The binder in this run, a nanobody, covers a largely hydrophobic patch on a bacterial HIT domain-containing protein. The patch takes in a short helix, parts of the nearby strands and several loops with polar side chains and exposed backbone.

Target sequence: MPMFVDTSPPGQCIFCRLVAGEIPAAKVYEDTLTIAFMDIGQVNPGHVLVATRRHAATLLDITPEEAAAVMQTAQRMAQAVRRAFDPPGITLLQANGREGDQTVFHFHMHVVPRHAQDGIALTWPRKEPGPAVLQAYADRLRTALRGDDSVTSGGG

Starting nanobody: EVQLVESGGGLVQPGGSLRLSCAASGFTISTRTMAWFRQAPGKEREGVSGIIIYYDITYYADSVKGRFTISSDNAKNTVYLQMNSLRPEDTAVYYCARAGDNYYDSLDDTGFYYWGKGTLVTVSS

Predicted starting complex, target first:
Amino acid sequence: MPMFVDTSPPGQCIFCRLVAGEIPAAKVYEDTLTIAFMDIGQVNPGHVLVATRRHAATLLDITPEEAAAVMQTAQRMAQAVRRAFDPPGITLLQANGREGDQTVFHFHMHVVPRHAQDGIALTWPRKEPGPAVLQAYADRLRTALRGDDSVTSGGG
Amino acid sequence: EVQLVESGGGLVQPGGSLRLSCAASGFTISTRTMAWFRQAPGKEREGVSGIIIYYDITYYADSVKGRFTISSDNAKNTVYLQMNSLRPEDTAVYYCARAGDNYYDSLDDTGFYYWGKGTLVTVSS
Repeated sequence: MPMFVDTSPPGQCIFCRLVAGEIPAAKVYEDTLTIAFMDIGQVNPGHVLVATRRHAATLLDITPEEAAAVMQTAQRMAQAVRRAFDPPGITLLQANGREGDQTVFHFHMHVVPRHAQDGIALTWPRKEPGPAVLQAYADRLRTALRGDDSVTSGGG
Repeated sequence: EVQLVESGGGLVQPGGSLRLSCAASGFTISTRTMAWFRQAPGKEREGVSGIIIYYDITYYADSVKGRFTISSDNAKNTVYLQMNSLRPEDTAVYYCARAGDNYYDSLDDTGFYYWGKGTLVTVSS
């Protein structure tokens, strides 16, 4: 069952073209797996995007190696953002699927410098399901993990 | 308040030309993805053309490629659709739209959050 619909134009994904050097992005860093460049719609000064070089739509589509590389590049960007812009906070955001607010279906992570009252509201209505329900949720996830040979089962 | 106001629609003969305008207010277009969609009676709304304005990158539906040209004017905060070699099947209400993401690179309408009210283009002899 497909998890998310990839709405990227075939062969014309904007981030693929950016990786290929076809558009003039303000690039900050790149390696064999990742690329970092300034978001053209800056939320706050220093807002960086970190994308995989390979076209993969979501977190569910990248390899574990790519996931690790993106996080390492995002950390490098966050450290540079702190030194260059000295923001009081930094938020990392990565969206998957339309209901997760993904709009460009080429995997990317935002590194967003944050300031008080900057117009970003990261609120979520909290539920209090209790210990028995939490244990049931955990059991369901442990069951789902048994089929993944890239993850060492810890049992539980 | 984000507003998009289309103009320039009308009645035109096959082979004729029209230029549509989309005047934007409540935001500046310079870093946005903007697009034209159309909906003929009894049909689903379809993407016509889009532009990532910051990079001047344009896209076109196959049915209009070579005949229609999307463009923008940042000073006037306006997006245009030049429609040449018009055919009866181009008859539709044409809508201007702004994507939610500045990098949106598709004519799938689910990525467009702001819409004008439309302007009617009728191609008929």

Residues are numbered sequentially along each chain, not by an antibody scheme. At the start, the nanobody's CDR2 lies against target I14, I23, P24 and I40, while CDR3 reaches from target I14 and F15 across to T103. All structures and binding changes here are computed predictions, not measurements. Each mutant carries substitutions in the nanobody and is compared with the parent sequence, meaning the best design so far.

## Mutant 1

Q: Would I52R with D108G hurt how this binder sticks to the target?

A: Yes, it's predicted to hurt badly. I52 in CDR2 rests against target I14, while D108 in CDR3 has no steady contact. The mutant has no reliable pose, so its contacts are unknown. A charged arginine may suit that greasy spot poorly, though the glycine could also loosen CDR3.

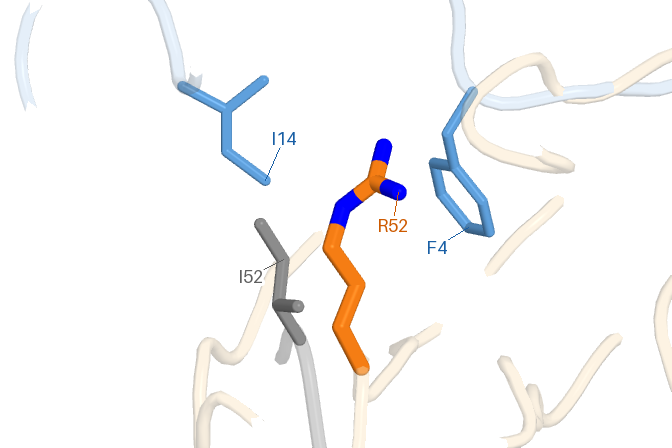
I52R beside target F4 and I14, with the old side chain gray, the new one orange and target residues blue. Here and below, any dashes link polar atoms that lie close in one sampled model; the discussion ignores those that don't recur across predictions.

## Mutant 2

Q: True or false: Y103P would boost the binder's affinity.

A: False; predicted affinity drops sharply. Y103 in CDR3 nestles among target I14, F15, D39, I40 and L49 and hydrogen-bonds to the backbone of M38 and I40. With proline, no convincing complex forms, probably because it cannot fill that space and restricts the loop's shape.

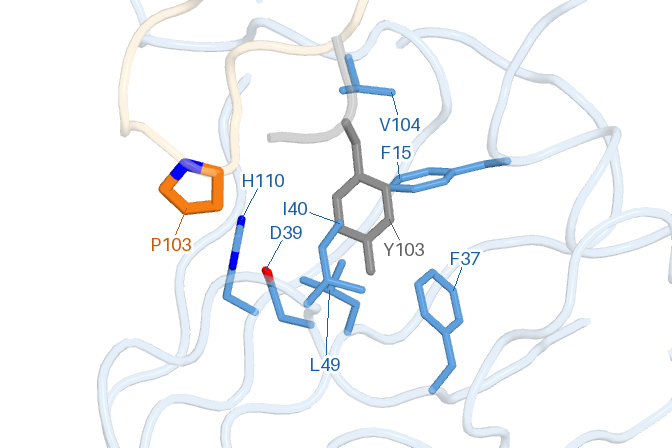
Y103P laid onto the parent's pose, near target F15, D39, I40 and L49.

## Mutant 3

Q: Does the Y55I, Y103F, D108V variant represent an improvement in binding?

A: No, a large predicted regression, with no dependable pose. Y55 in CDR2 normally covers target I23, P24 and I40, and isoleucine lacks its broad face. Phenylalanine at 103 keeps the ring but drops the hydroxyl. Either change, or the valine, could be responsible.

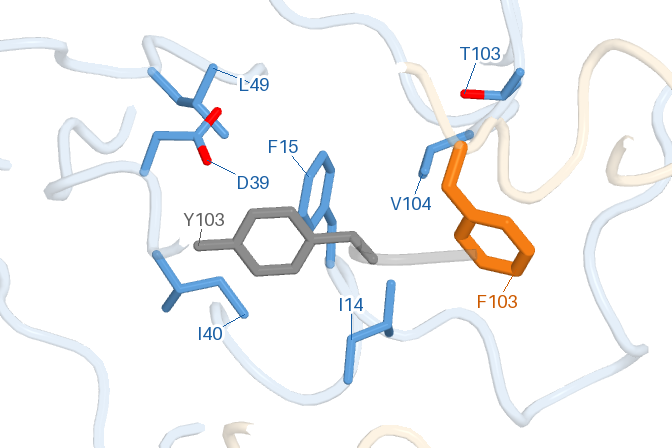
Y103F laid onto the parent's pose, near target I14, F15, I40 and L49.

## Mutant 4

Q: If we swap in Y55I, T110H and Y113K, does the binder hold on any differently?

A: Yes, it is expected to hold far less well, and its placement becomes uncertain. In the parent's CDR3, T110 only grazes target R98 and Y113 only grazes target T103. That makes the lost ring at 55 a natural suspect, though it isn't tested alone.

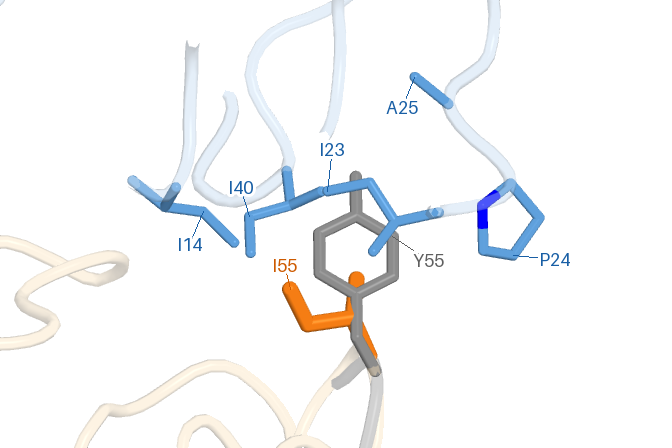
Y55I laid onto the parent's pose, near target I23, P24 and I40.

## Mutant 5

Q: Would Y55K with Y113Q weaken binding?

A: Yes, it's predicted to weaken it greatly, leaving no trustworthy pose. Lysine would bring a charge to the nonpolar surface of target I23, P24 and I40, plausibly a bigger insult than changing the peripheral Y113.

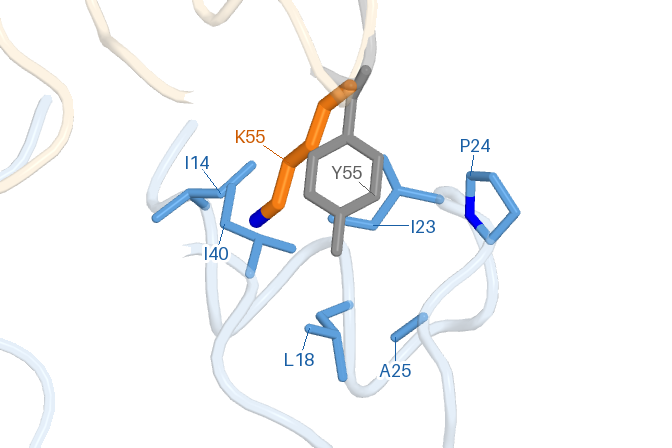
Y55K laid onto the parent's pose, near target I23, P24 and I40.

## Mutant 6

Q: True or false: Y54L would raise affinity.

A: False; computed affinity falls steeply. Y54 in CDR2 leans on target I40, and with leucine the binder finds no settled position. This lone substitution suggests that hydrophobicity is not enough here, and that tyrosine's shape or hydroxyl matters.

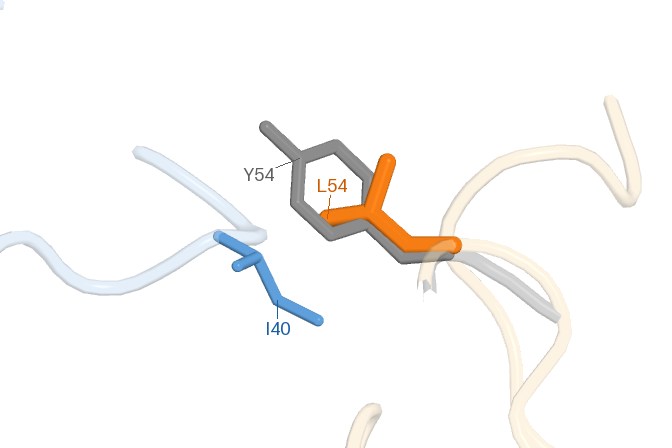
Y54L laid onto the parent's pose, beside target I40.

## Mutant 7

Q: Is the Y55L, S106R variant an improvement?

A: No, a predicted regression, though less severe than the earlier ones. The pose is again unreliable. Leucine may cover target I23, P24 and I40 less well than a ring, while arginine adds bulk and charge at a CDR3 position that had no steady contact.

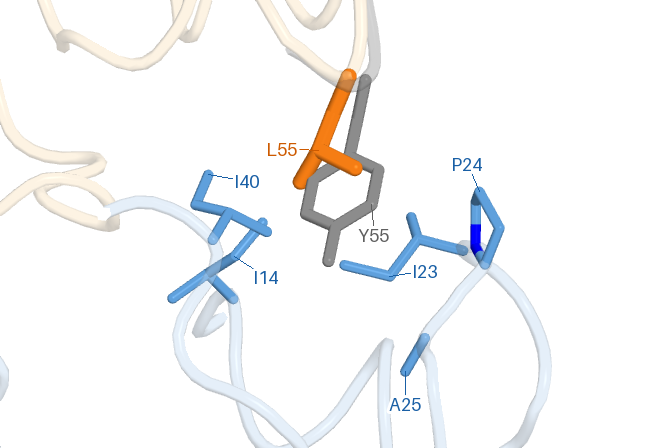
Y55L near target I14, I23, P24 and I40.

## Mutant 8

Q: With Y54M and N102F swapped in, does the binder's grip change?

A: Yes, the modelled grip is much weaker, with no clear pose. Both Y54 and CDR3's N102 touch target I40. Losing a ring on one side of that isoleucine, or crowding one in on another, could spoil the fit.

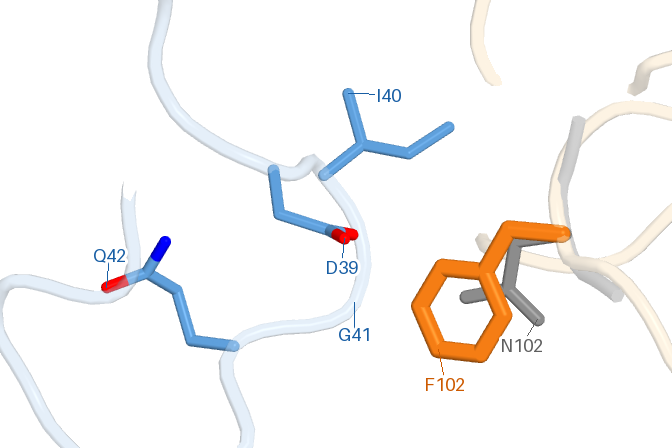
N102F laid onto the parent's pose, near target D39, I40 and G41.

## Mutant 9

Q: Would Y54P, Y103F and Y104F together hurt binding?

A: Yes, they're predicted to hurt a great deal, and no firm pose emerges. Proline removes the ring against target I40 and may distort CDR2. The phenylalanines strip hydroxyls from Y103 and from Y104, which rests on target T103. These effects can't be separated.

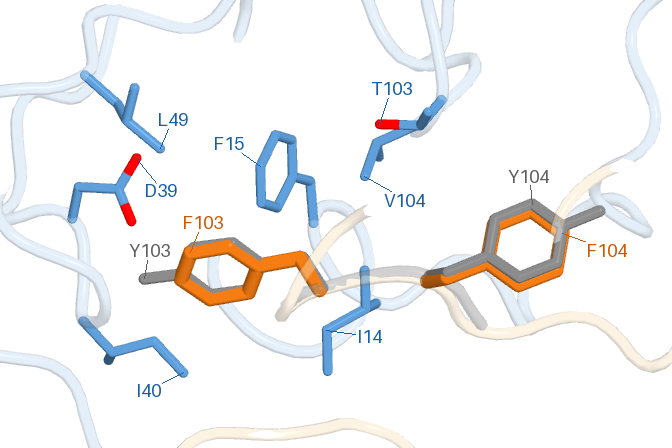
Y103F and Y104F near target I14, F15, I40 and T103.

## Mutant 10

Q: True or false: D101H with Y103M would boost affinity.

A: False; predicted affinity goes down, and the pose is doubtful. The binder's D101 in CDR3 hydrogen-bonds to target T103, a bond histidine may not reproduce. Methionine is hydrophobic but has neither the flat ring nor the hydroxyl of Y103.

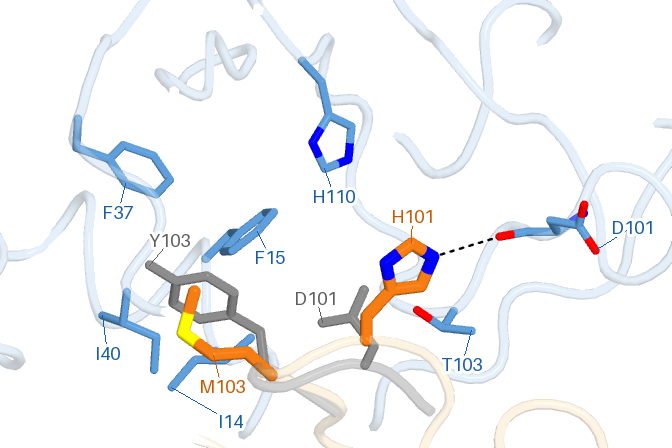
Y103M and D101H near target F15, I40 and T103.

## Mutant 11

Q: Does the D105Q variant represent an improvement?

A: Yes, a predicted improvement. D105 in CDR3 touches target I14 and hydrogen-bonds to its backbone. Glutamine keeps both contacts, adds a hydrogen bond to the backbone of target Q12 and lies against P9 and C13. The binder's Y55 also picks up target I14. A longer, neutral amide, able to donate as well as accept hydrogen bonds, seems to suit this exposed backbone. D105Q joins the parent sequence.

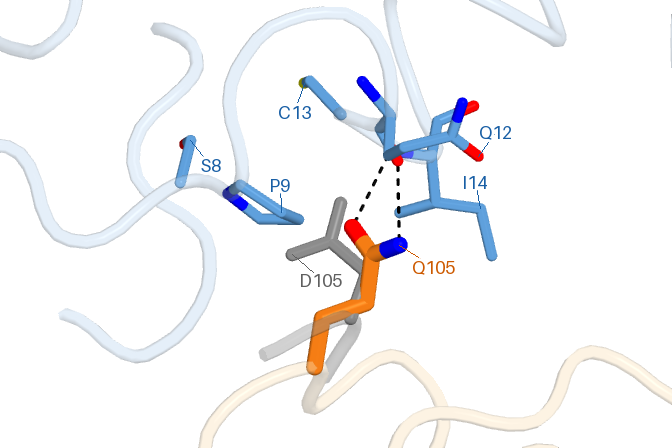
D105Q beside target P9, Q12, C13 and I14.

## Mutant 12

Q: If we swap in Y55L and D108H, does the binder hold on any differently?

A: Yes, it's expected to lose much of its hold, and it can't be placed reliably. In the new parent, Y55 also hydrogen-bonds to the backbone of target P24, and D108 forms a salt bridge with target R98. This pair removes the ring, its hydroxyl and the negative charge at once.

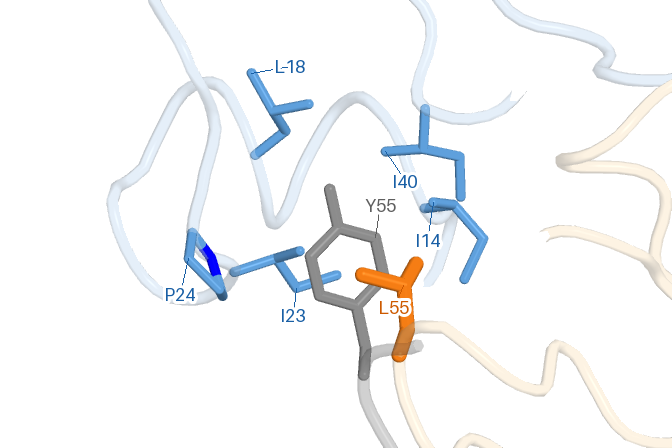
Y55L near target I14, I23, P24 and I40.

## Mutant 13

Q: Would D101E, Y103E and D108N hurt how the binder sticks?

A: Yes, the predicted damage is severe, with no credible pose. Glutamate at 103 would put a charge among target I14, F15, I40 and L49, which is probably costly. The other changes lengthen the side chain touching target T103 and neutralize the partner of target R98.

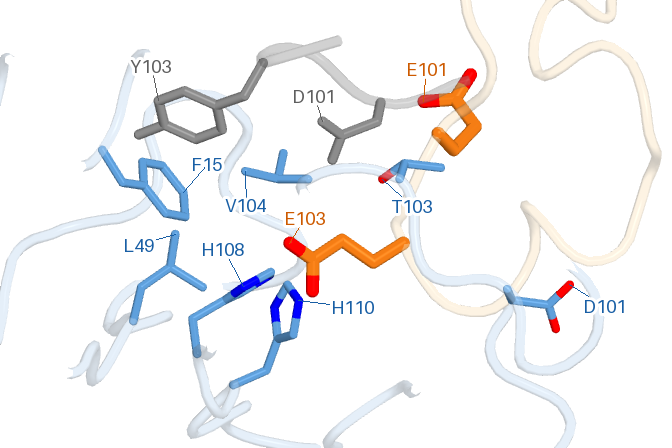
Y103E and D101E laid onto the parent's pose, near target F15, L49 and T103.

## Mutant 14

Q: True or false: N102L would increase affinity.

A: False; predicted affinity drops a long way. Leucine keeps asparagine's contact with target I40 and adds G41, and the binder's Y103 gains contacts with target D39 and V104. However, Y55 loses its hydrogen bond to target P24, and Y104 leaves target T103. Leucine may nudge the loops out of place, but the contacts don't explain so large a loss.

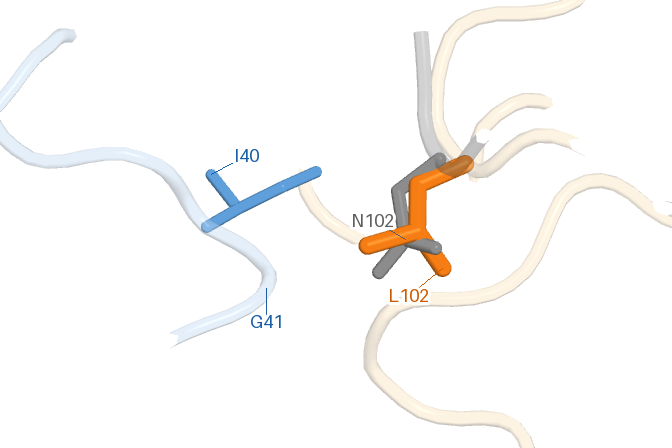
N102L beside target I40 and G41.

## Mutant 15

Q: Is the Y55F, T110Y variant an improvement in binding?

A: Yes, binding is predicted to improve. F55 gives up the hydrogen bond to target P24 but still covers I14, I23, P24 and I40, suggesting that the ring is what counts. T110 had been hydrogen-bonding to target R98. Y110 instead lies against R98 and T103 and bonds to the backbone of target Q102. The binder's I52 slips off target I14. Neither substitution can take sole credit, and both enter the parent sequence.

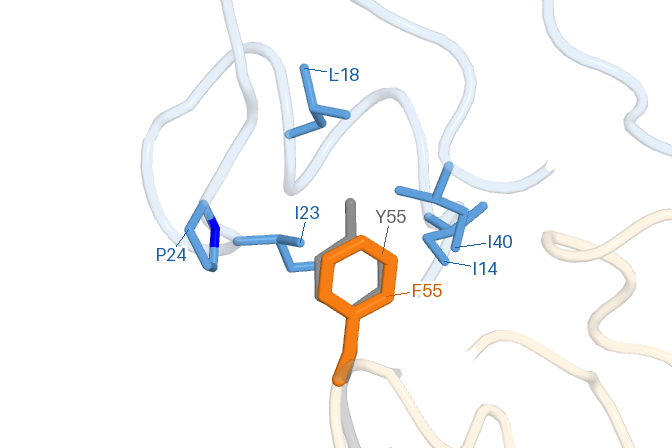
Y55F against target I14, I23, P24 and I40.

## Mutant 16

Q: With T31V, N102G and Y113D swapped in, does the binder hold on differently?

A: Yes, it's predicted to hold on better. T31 in CDR1 merely brushed target I40, whereas the nonpolar valine sits against I40 and G41. Glycine at 102 largely vacates that same surface, so the two may be trading places. Position 113 has no steady contact before or after. The binder's I52 regains target I14, and Y103 loses target D39. All three substitutions are carried forward, their separate effects unknown.

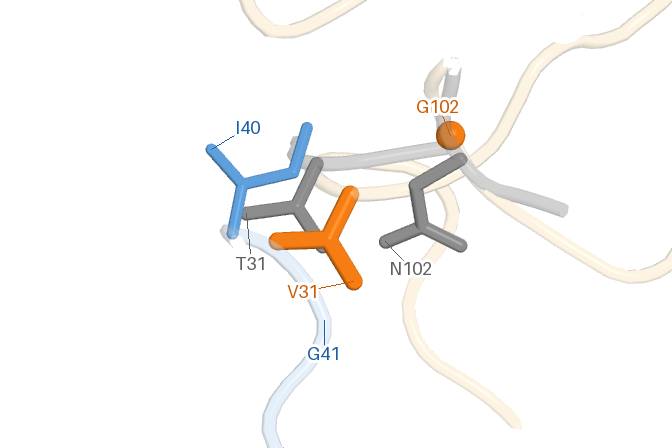
T31V and N102G beside target I40 and G41.

## Mutant 17

Q: Would D101I, Y103V and Y110Q hurt binding?

A: Yes, they're predicted to hurt heavily, leaving no dependable pose. Isoleucine cannot keep the side-chain hydrogen bond to target T103, valine is probably too small to replace Y103, and glutamine removes the ring against target R98. The parent sequence stands.

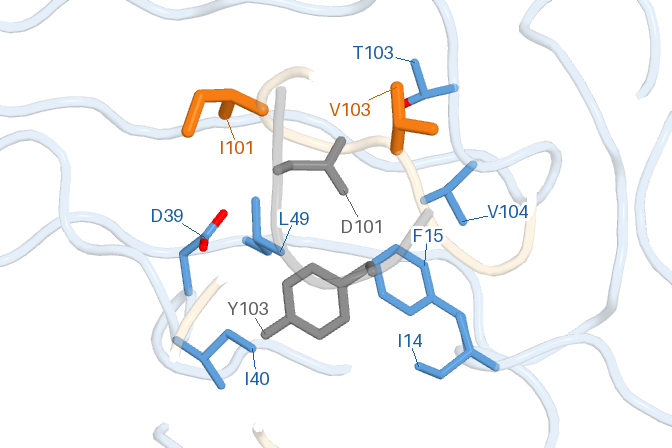
Y103V and D101I laid onto the parent's pose, near target F15, I40, L49 and T103.

## What this target wants

The best design is mutant 16, which carries T31V, Y55F, N102G, D105Q, T110Y and Y113D. It is predicted to bind far better than the start, with a confidently modelled interface.

Final nanobody: EVQLVESGGGLVQPGGSLRLSCAASGFTISVRTMAWFRQAPGKEREGVSGIIIYFDITYYADSVKGRFTISSDNAKNTVYLQMNSLRPEDTAVYYCARAGDGYYQSLDDYGFDYWGKGTLVTVSS

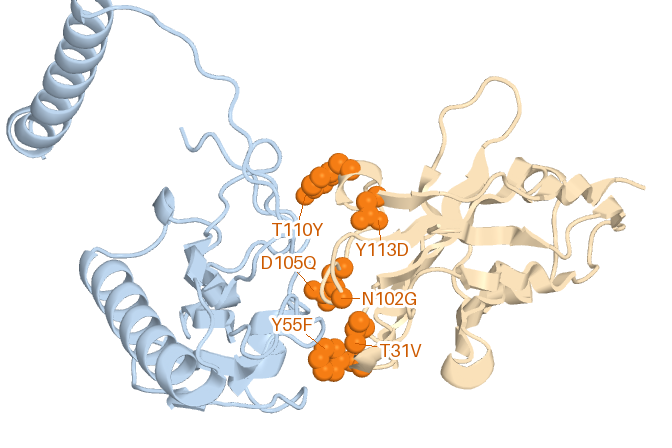
The final complex, with the target pale blue, the binder pale orange and side chains that differ from the start as orange spheres.

The predictions favor aromatic side chains over the target's hydrophobic patch: Y103 among target I14, F15, I40 and L49, Y54 on target I40, and a ring at 55 across target I23 and P24. The binder's I52, I57 and V31 complete this nonpolar cover. Around the rim, they favor hydrogen bonds, with Q105 reaching the backbone of target Q12 and I14, the binder's D101 meeting target T103, and Y110 reaching the backbone of target Q102 while resting on R98.

They disfavor replacing Y54 or Y103, putting an aliphatic or charged residue at 55, and placing a large hydrophobic residue at 102, though much of that evidence comes from combined substitutions. Even phenylalanine at 103 appears only in losing mutants. Whether any of these designs really binds remains to be measured.